Side-chain swaps in a nanobody modelled against replication factor A protein 3

The target was replication factor A protein 3 from Pucciniomycotina: MERPTPRVNSARLQDHIGKTVRLIGKVISLEGESALLETSDSGQVTVKLSRTSNFADVYVEVIGRVSEDLSITELASINMGDKIDMDLVEKTVELTHRHPDIFPSSE

The starting binder was a nanobody, numbered here sequentially along its chain: EVQLVESGGGLVQTGGSLRLSCTASGSISGFLRMGWYRQVPGTQYELVAGIRRGGRTDYEDSVKGRFTISRDNAKNTLYLQMNSLKPEDTGMYYCAGLAAGRTPESWGQGTQVTVSS

A model of the two together, with the target as the first chain:
């Protein structure tokens, strides 16, 4: 059975160190090769941007590897538009982790 | 708030060229995207050309091959090089940009481009 990359919020990053995750966030700053995202649980996550990064919307989904400092190293990203219901995103994150028999992850 | 000011518009004959500039009051390195829009009064705004932070560009079909968007982060300036101008390119041209952490996009006041036949 193929296991999809888990979607996380900021609180779940500690449980995924060294693993690849997906995270939807609001881009709140860009500095150098890093971006700061606001997460669905109102946390903040630093994303180390790839050289091909193309963040262009207010909301992005990042697929990347979680580092020990809880930053995410970008492997891929998807522009998600300028309006996202982050409360719905948070509910979706918690549902998939609460029901692993229905929503399996690659962990 | 970063303010955007356009310049370089004017009257030009069909087949001519213009270069529009958009100077920002602050750094544009934190903009997720910037672009040029145009409007004939009484119509909707049309995206003419866009550029993303990573340099990827996108163009409206009718201007491809004739217009080139570029940005100079050191000068905090966005450019639109317009070649082979046609009367249908006539309109008010606006610079707009989306800075990280801000909505809606910042817009300039516009610069008029008039292409005579």
């Amino acid at each position: 059975m193929e296991r999809p990359t888990p979607r996380v919020n900021s609180a779940r990053l500690q449980d995924h160190i060294g693993k690849t995750v997906r995270l939807i966030g609001k881009v709140i700053s860009l500095e150098g090769e890093s971006a700061l995202l606001e997460t669905s649980d109102s946390g903040q996550v630093t994303v180390k941007l790839s050289r091909t990064s193309n963040f262009a919307d207010v909301y992005v989904e990042v697929i990347g590897r979680v580092s020990e400092d809880l930053s995410i190293t970008e492997l891929a990203s998807i522009n998600m538009g300028d309006k996202i219901d982050m409360d719905l995103v948070e509910k979706t994150v918690e549902l998939t982790h609460r029901h692993p028999d229905i929503f399996p992850s690659s962990e | 708030e970063v303010q955007l000011v356009e310049s370089g518009g004017g009257l030009v004959q069909t087949g001519g060229s213009l270069r529009l500039s958009c100077t920002a009051s602050g750094s544009i390195s934190g903009f997720l995207r910037m672009g040029w829009y145009r409007q004939v009064p009484g119509t909707q705004y049309e995206l003419v050309a866009g550029i993303r932070r990573g340099g990827r560009t996108d163009y409206e079909d009718s201007v491809k091959g004739r217009f080139t968007i570029s940005r100079d982060n050191a000068k905090n300036t966005l450019y639109l090089q317009m070649n082979s101008l046609k009367p249908e390119d006539t309109g008010m041209y606006y610079c707009a940009g989306l800075a990280a952490g801000r909505t809606p996009e910042s817009w300039g006041q516009g610069t008029q481009v008039t292409v005579s036949s």

All structures and outcomes are computational predictions, and none has been tested by experiment.

The L32R, G101V variant was expected to bind less tightly than the starting design, which served as the incumbent. It placed a charge in the binder's CDR1 and a branched side chain in CDR3. Neither design could be positioned reliably on the target, so no contacts explained the difference.

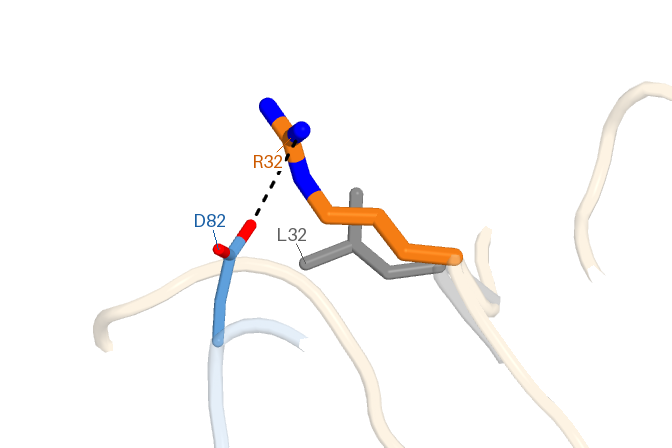
L32R near target Asp82, with the old binder laid onto the new pose; in close-ups the old side chain is gray, the new one orange and target residues blue. Each close-up shows one of several predicted models, with close polar atoms joined by dashes; the discussion ignores those that don't recur across predictions.

All told, the L32Y, L98Y variant was predicted to bind more weakly than the incumbent. Leucines in CDR1 and CDR3 became larger aromatic residues with polar tips. The binding geometry remained uncertain, leaving the decline without a structural explanation.

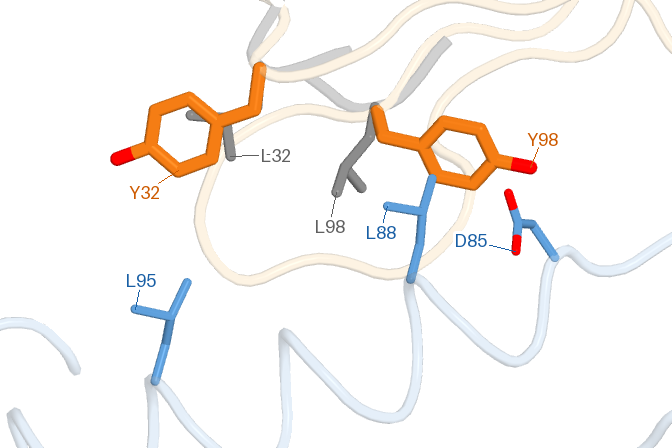
L32Y and L98Y with target Asp85, Leu88 and Leu95, the old binder laid onto the new pose.

With R52N and G54R, the modelled affinity probably sank below the incumbent's. The swaps in effect moved an arginine two places along CDR2. Again no dependable pose emerged, and the effects of the two swaps could not be separated.

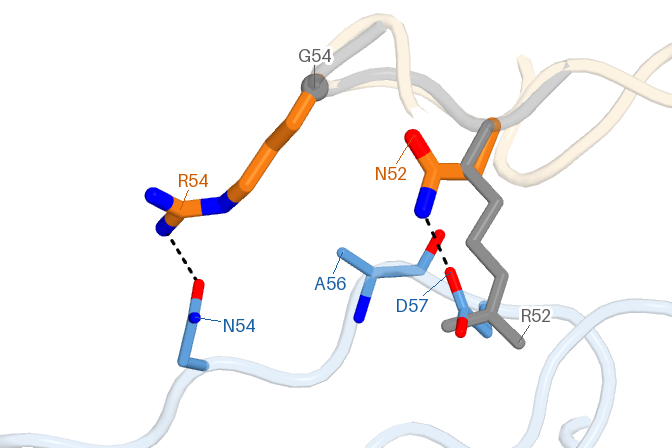
R52N and G54R with target Asn54, Ala56 and Asp57, the old binder laid onto the new pose.

The G30N, G54R change helped predicted binding, and a defined interface appeared. In CDR1, the binder's Asn30 hydrogen-bonded to the backbone of target Leu30. In CDR2, Arg54 formed a salt bridge with target Glu33 and hydrogen bonds to the backbone of target Ser50 and Arg51. Glycine has no side chain to make such bonds, so either swap may have helped anchor the loops. G54R had fared differently alongside R52N, suggesting that its surroundings mattered. This variant became the incumbent.

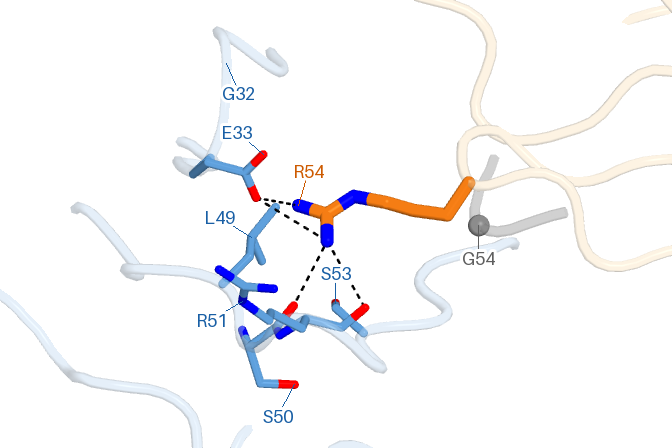
G54R with target Glu33, Leu49, Ser50, Arg51 and Ser53.

Set against the new incumbent, R52F was computed to be far worse. The binder's Arg52 had hydrogen-bonded to the backbone of target Asn54 and rested against Ala56, whereas the variant had no reliable placement. A phenyl ring offers nonpolar surface but no hydrogen-bond donor, and it may also have been too rigid for the site.

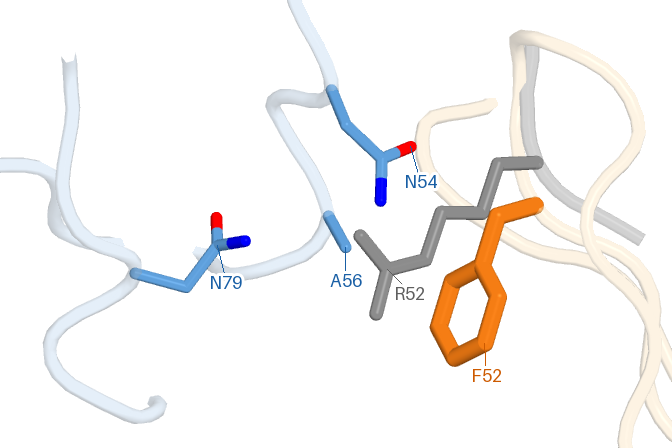
R52F with target Asn54, Ala56 and Asn79.

The R54L variant, built from the incumbent, was predicted to be the weaker binder. Leucine could reproduce neither the salt bridge from the binder's Arg54 to target Glu33 nor its bonds to the backbone of Ser50 and Arg51, and the pose became uncertain. In this design, the polar loop of the target seemed to suit arginine better than a nonpolar side chain.

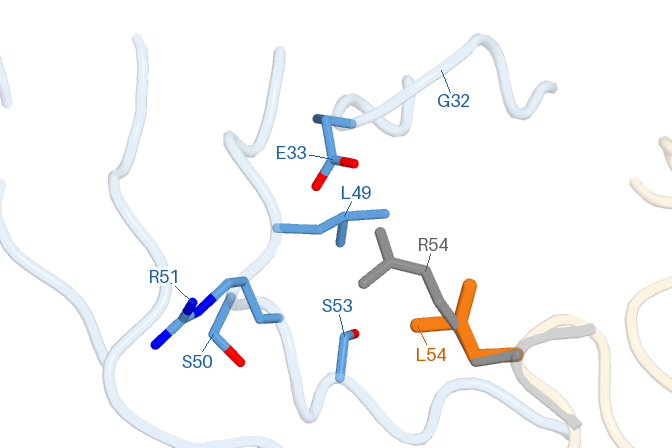
R54L with target Glu33, Ser50, Arg51 and Ser53.

The L32I, R54I variant was expected to bind far less tightly than the incumbent, and it lacked a settled pose. The binder's Leu32 had nestled among target Val27, Leu30, Phe55 and Ala56. Isoleucine is similarly hydrophobic but branches closer to the backbone, which may have spoiled that fit. The polar contacts of Arg54 were removed too, so the loss could not be assigned to one swap.

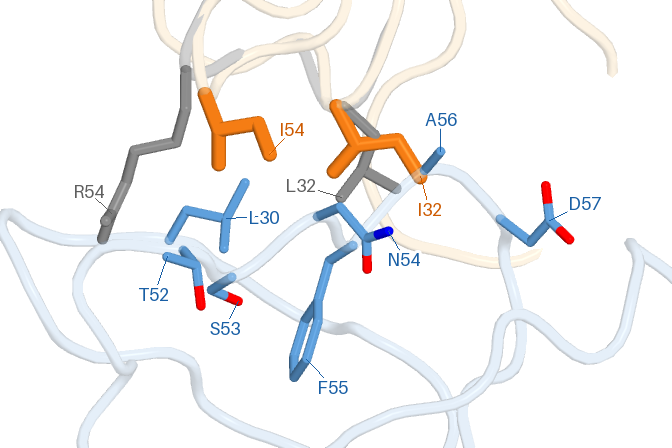
L32I and R54I with target Leu30, Ser53, Phe55 and Ala56, the variant laid onto the earlier pose.

Overall, the N30D, A100P variant bound far more weakly in the prediction, with no dependable orientation. The binder's Asn30 had bonded to the backbone of target Leu30, and Ala100 in CDR3 had lain against target Ser29 and Leu30. Aspartate lacks the amide donor of asparagine, while proline restricts the backbone and removes its NH. Either could have disturbed binding along this strand.

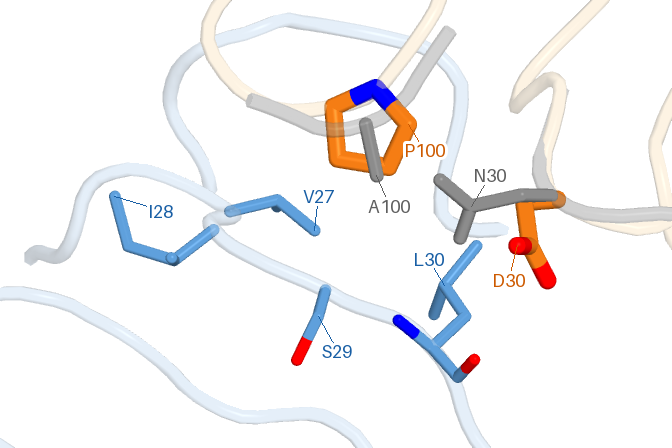
A100P and N30D with target Val27, Ile28, Ser29 and Leu30, the variant laid onto the earlier pose.

With R33K and R54H, the computed affinity probably fell far below the incumbent's, and the pose was no longer well defined. The binder's Arg33 in CDR1 had formed salt bridges with target Asp57 and Asp82 and a hydrogen bond to the backbone of Ala56. Lysine keeps the charge but lacks the broad guanidinium group that can engage several partners together. Histidine, shorter and mostly neutral, may also have been a poor stand-in for Arg54 beside target Glu33.

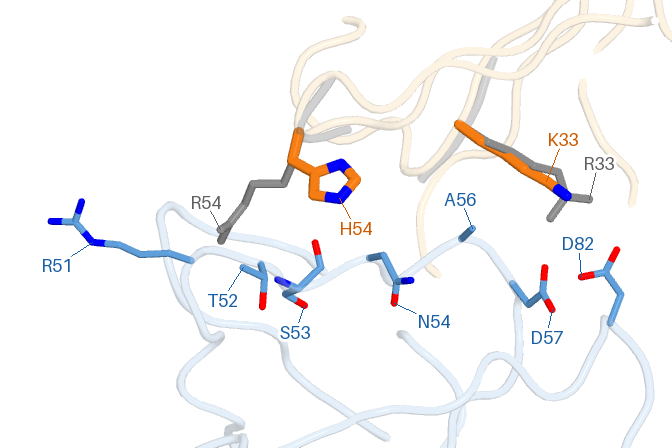
R54H and R33K with target Arg51, Ala56, Asp57 and Asp82, the variant laid onto the earlier pose.

The L32M, R53N change greatly hurt predicted binding and left the binder without a clear position. Flexible methionine replaced Leu32 in the hydrophobic patch around target Val27 and Phe55. Asparagine replaced Arg53 in CDR2, which had leaned on target Leu30 and hydrogen-bonded to the backbone of Gly32. A poorer nonpolar fit at either site was plausible, but neither swap was tried alone.

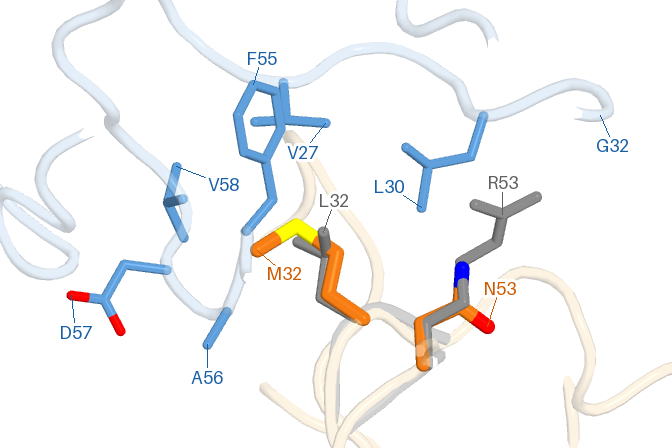
L32M and R53N with target Val27, Leu30, Gly32 and Phe55, the variant laid onto the earlier pose.

Compared with the incumbent, T103N was computed to be better. The binder's Thr103 in CDR3 had lain against target Val58. Asparagine kept that contact and added a hydrogen bond to the backbone of target Asp82, presumably because its amide reached farther than the threonine hydroxyl. The binder's Gly101 also gained a backbone-to-backbone hydrogen bond with target Ile28, suggesting a closer seating of the loop. T103N was carried forward in the new incumbent.

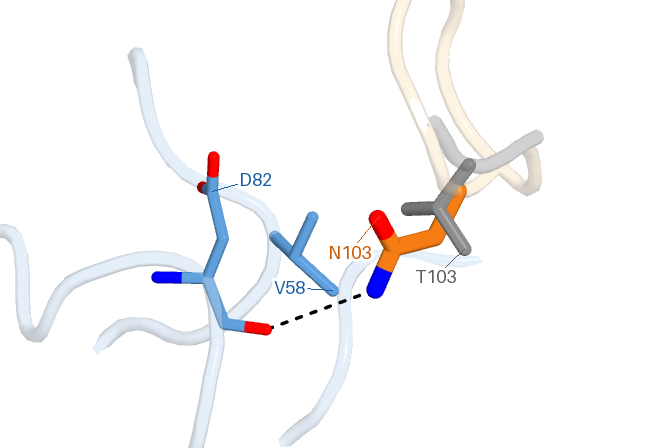
T103N with target Val58 and Asp82.

The R54K, R56S variant was derived from that design and was predicted to be much the weaker binder, with an unresolved pose. In the incumbent, the binder's Arg54 bonded to the backbone of target Ser50 and Arg51, though it no longer showed the Glu33 salt bridge, and Arg56 only grazed target Asn54. Lysine may have reproduced those bonds poorly, or the loss of charge at position 56 may have mattered more than its faint contact suggested.

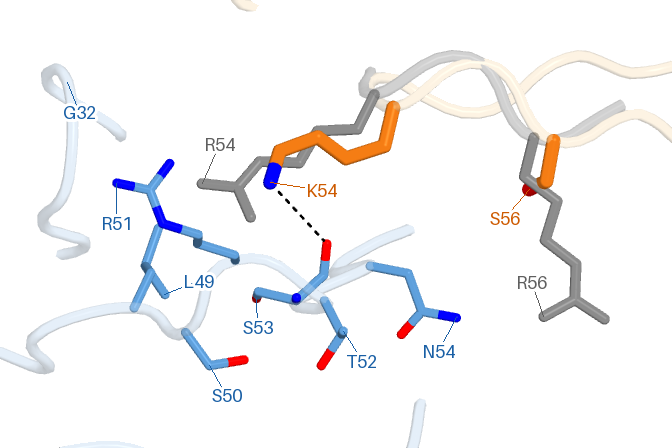
R54K and R56S with target Ser50, Arg51, Ser53 and Asn54.

The R53S, R54G variant was expected to bind about as well as the incumbent, which was retained. The binder's Ser53 traded the arginine's contact with target Leu30 for a hydrogen bond to the backbone of Phe55. Gly54 gave up the bonds to target Ser50 and Arg51 and merely brushed Ser53. In CDR3, Leu98 lost contact with target Asp57 and Val58, and Gly101 lost its bond to Ile28. The contacts did not fully explain the tie, although the new bond and a more flexible loop may have compensated. Arg54 was evidently dispensable in this setting.

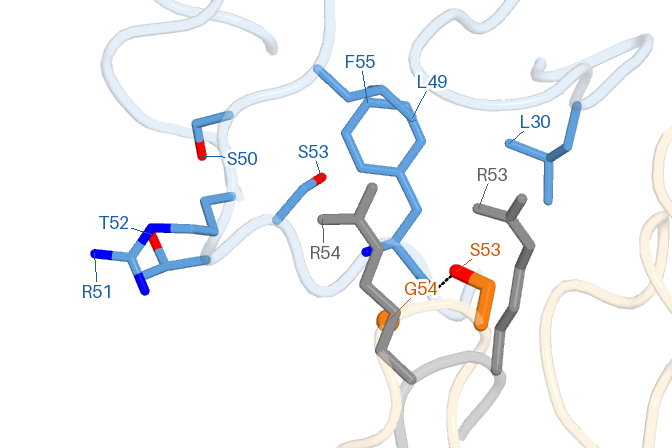
R54G and R53S with target Leu30, Ser50, Arg51, Ser53 and Phe55.

Taken together, A100Y and N103Y gave far weaker modelled binding and no trustworthy pose. The binder's Ala100 had sat against target Ser29 and Leu30, while Asn103 had touched Val58 and bonded to the backbone of Asp82. Bulky rings at these sites may have held CDR3 away from the target, besides removing the asparagine amide.

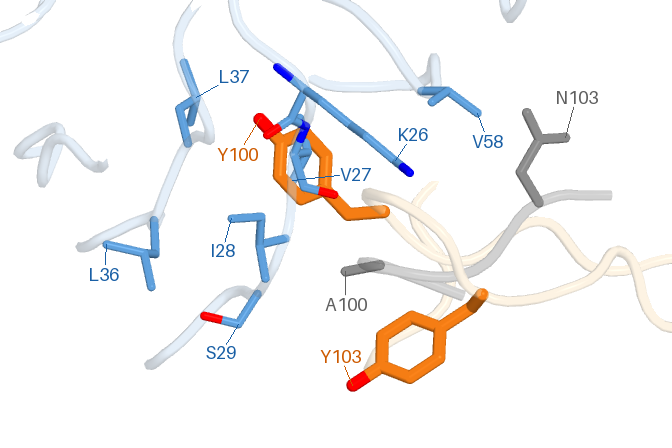
N103Y and A100Y with target Lys26, Val27, Ser29 and Val58, the variant laid onto the earlier pose.

With A100Y and G101F, the predicted affinity probably dropped far below the incumbent's, and the binder's placement became uncertain. Its Gly101 had formed backbone-to-backbone hydrogen bonds with target Val27 and Ile28. Such pairing requires the chains to approach closely, which adjacent aromatic side chains could have prevented.

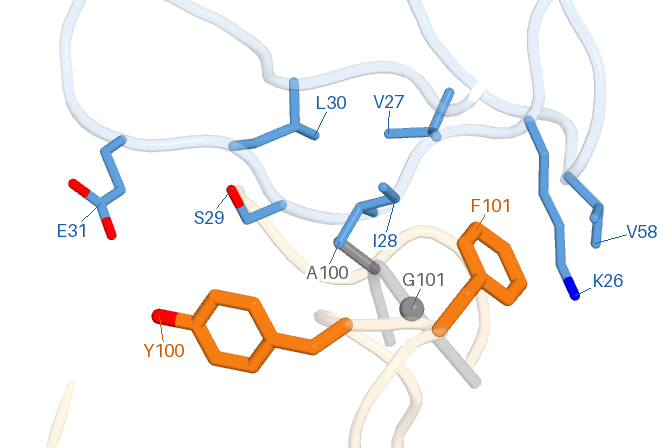
A100Y and G101F with target Val27, Ile28, Ser29 and Leu30.

The R52K, A100R change severely hurt computed binding, and no firm pose remained. The binder's Arg52 had lain against target Asn54 and Ala56, and lysine preserved its charge without its flat end group. Arginine at position 100 put a long, charged chain where a methyl group had met target Ser29 and Leu30. Both may have been mismatches of shape, although their shares of the loss were unknown.

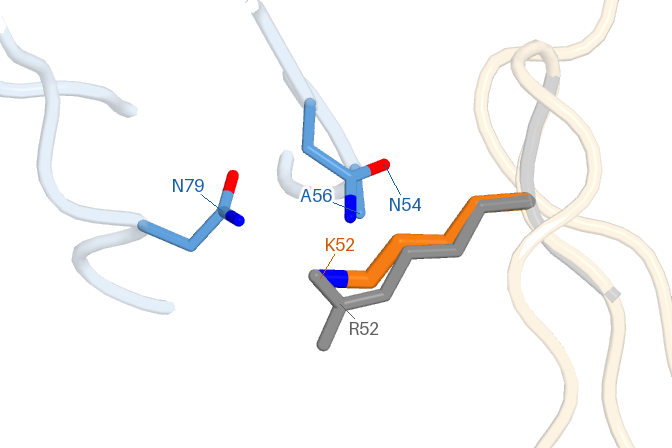
R52K with target Asn54, Ala56 and Asn79, the variant laid onto the earlier pose.

Relative to the incumbent, R102E was predicted to be far worse, with no reliable binding geometry. The binder's Arg102 in CDR3 had made only a glancing contact with target Val58, which did not explain so large an effect. Reversing its charge may have been unfavorable on a target face bearing Asp57 and Asp82, or may have altered the loop's shape.

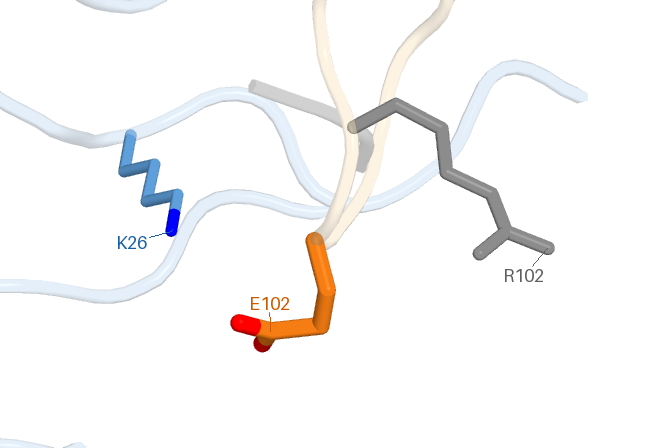
R102E with target Lys26, the variant laid onto the earlier pose.

The R56L, G101A variant, also made from the incumbent, was modelled as much the weaker binder and could not be placed with confidence. The binder's Arg56 had only skimmed target Asn54, whereas Gly101 had paired with the backbone of Val27 and Ile28. Even a methyl group might have crowded that pairing or disfavored the loop conformation, but the loss of Arg56 could also have contributed.

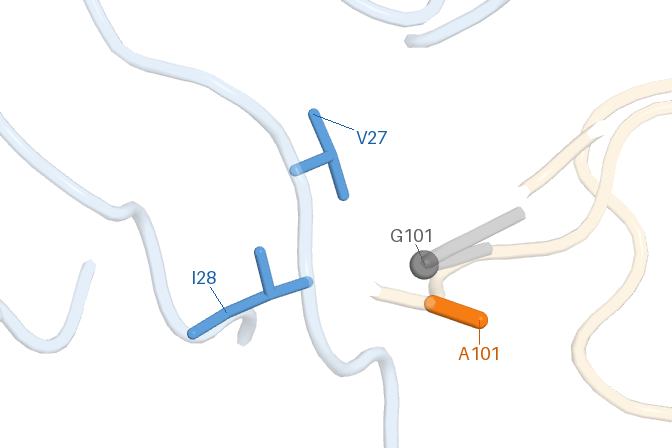
G101A with target Val27 and Ile28.

The R53F, P104E variant was expected to bind far more tightly than the incumbent. The binder's Arg53 had rested on target Leu30, and phenylalanine kept that contact while extending to Leu49, a hydrophobic pairing well suited to an aromatic ring. Position 104 in CDR3 made no lasting target contact as either proline or glutamate, though removing proline may have let the loop adjust. The binder's Asn103 gained a hydrogen bond to target Lys26 and left Val58, while Arg54 lost its bond to Arg51 and Gly101 its bond to Ile28. The ring offered the most direct explanation, but neither swap was isolated, and both were kept.

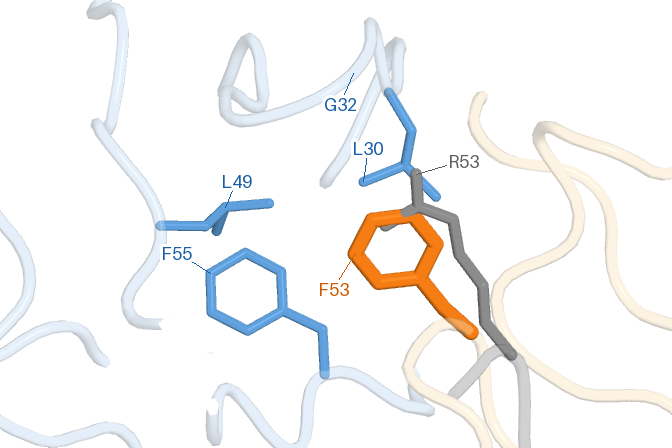
R53F with target Leu30, Gly32, Leu49 and Phe55.

This variant was the best overall, with a confidently modelled interface and far better predicted binding than the starting design. It carried G30N, R53F, G54R, T103N and P104E.

Its sequence was: EVQLVESGGGLVQTGGSLRLSCTASGSISNFLRMGWYRQVPGTQYELVAGIRFRGRTDYEDSVKGRFTISRDNAKNTLYLQMNSLKPEDTGMYYCAGLAAGRNEESWGQGTQVTVSS

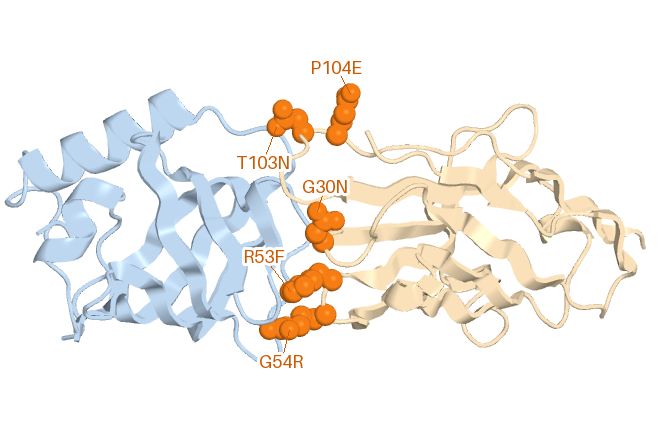
The final complex, with the target pale blue, the binder pale orange and side chains that differ from the start as orange spheres.

The predictions favored a binder that covered the target's hydrophobic patch and bonded to the polar groups around it. Binder Leu32 met target Val27, Leu30, Phe55 and Ala56, and the ring of Phe53 covered target Leu30 and Leu49. Binder Arg33 supplied a positive charge for target Asp57 and Asp82, while Arg52 engaged the backbone of Asn54. Binder Arg54 lay along target Leu49 and Ser53 and bonded to the backbone of Ser50, although glycine served about as well when paired with serine at position 53.

In CDR3, the models favored small residues beside the target's strand, with Ala100 against target Ser29 and Leu30 and Gly101 pairing with the backbone of Val27. Binder Leu98 provided nonpolar contact with target Asp57 and Val58, and the amide of Asn103 bonded to Lys26. The clearest swaps to avoid, each tried alone, were phenylalanine at binder position 52, leucine at 54 and glutamate at 102. On the less direct evidence of paired swaps, the predictions also disfavored enlarging positions 100 and 101, replacing Leu32 or Arg56, and substituting lysine for the interface arginines.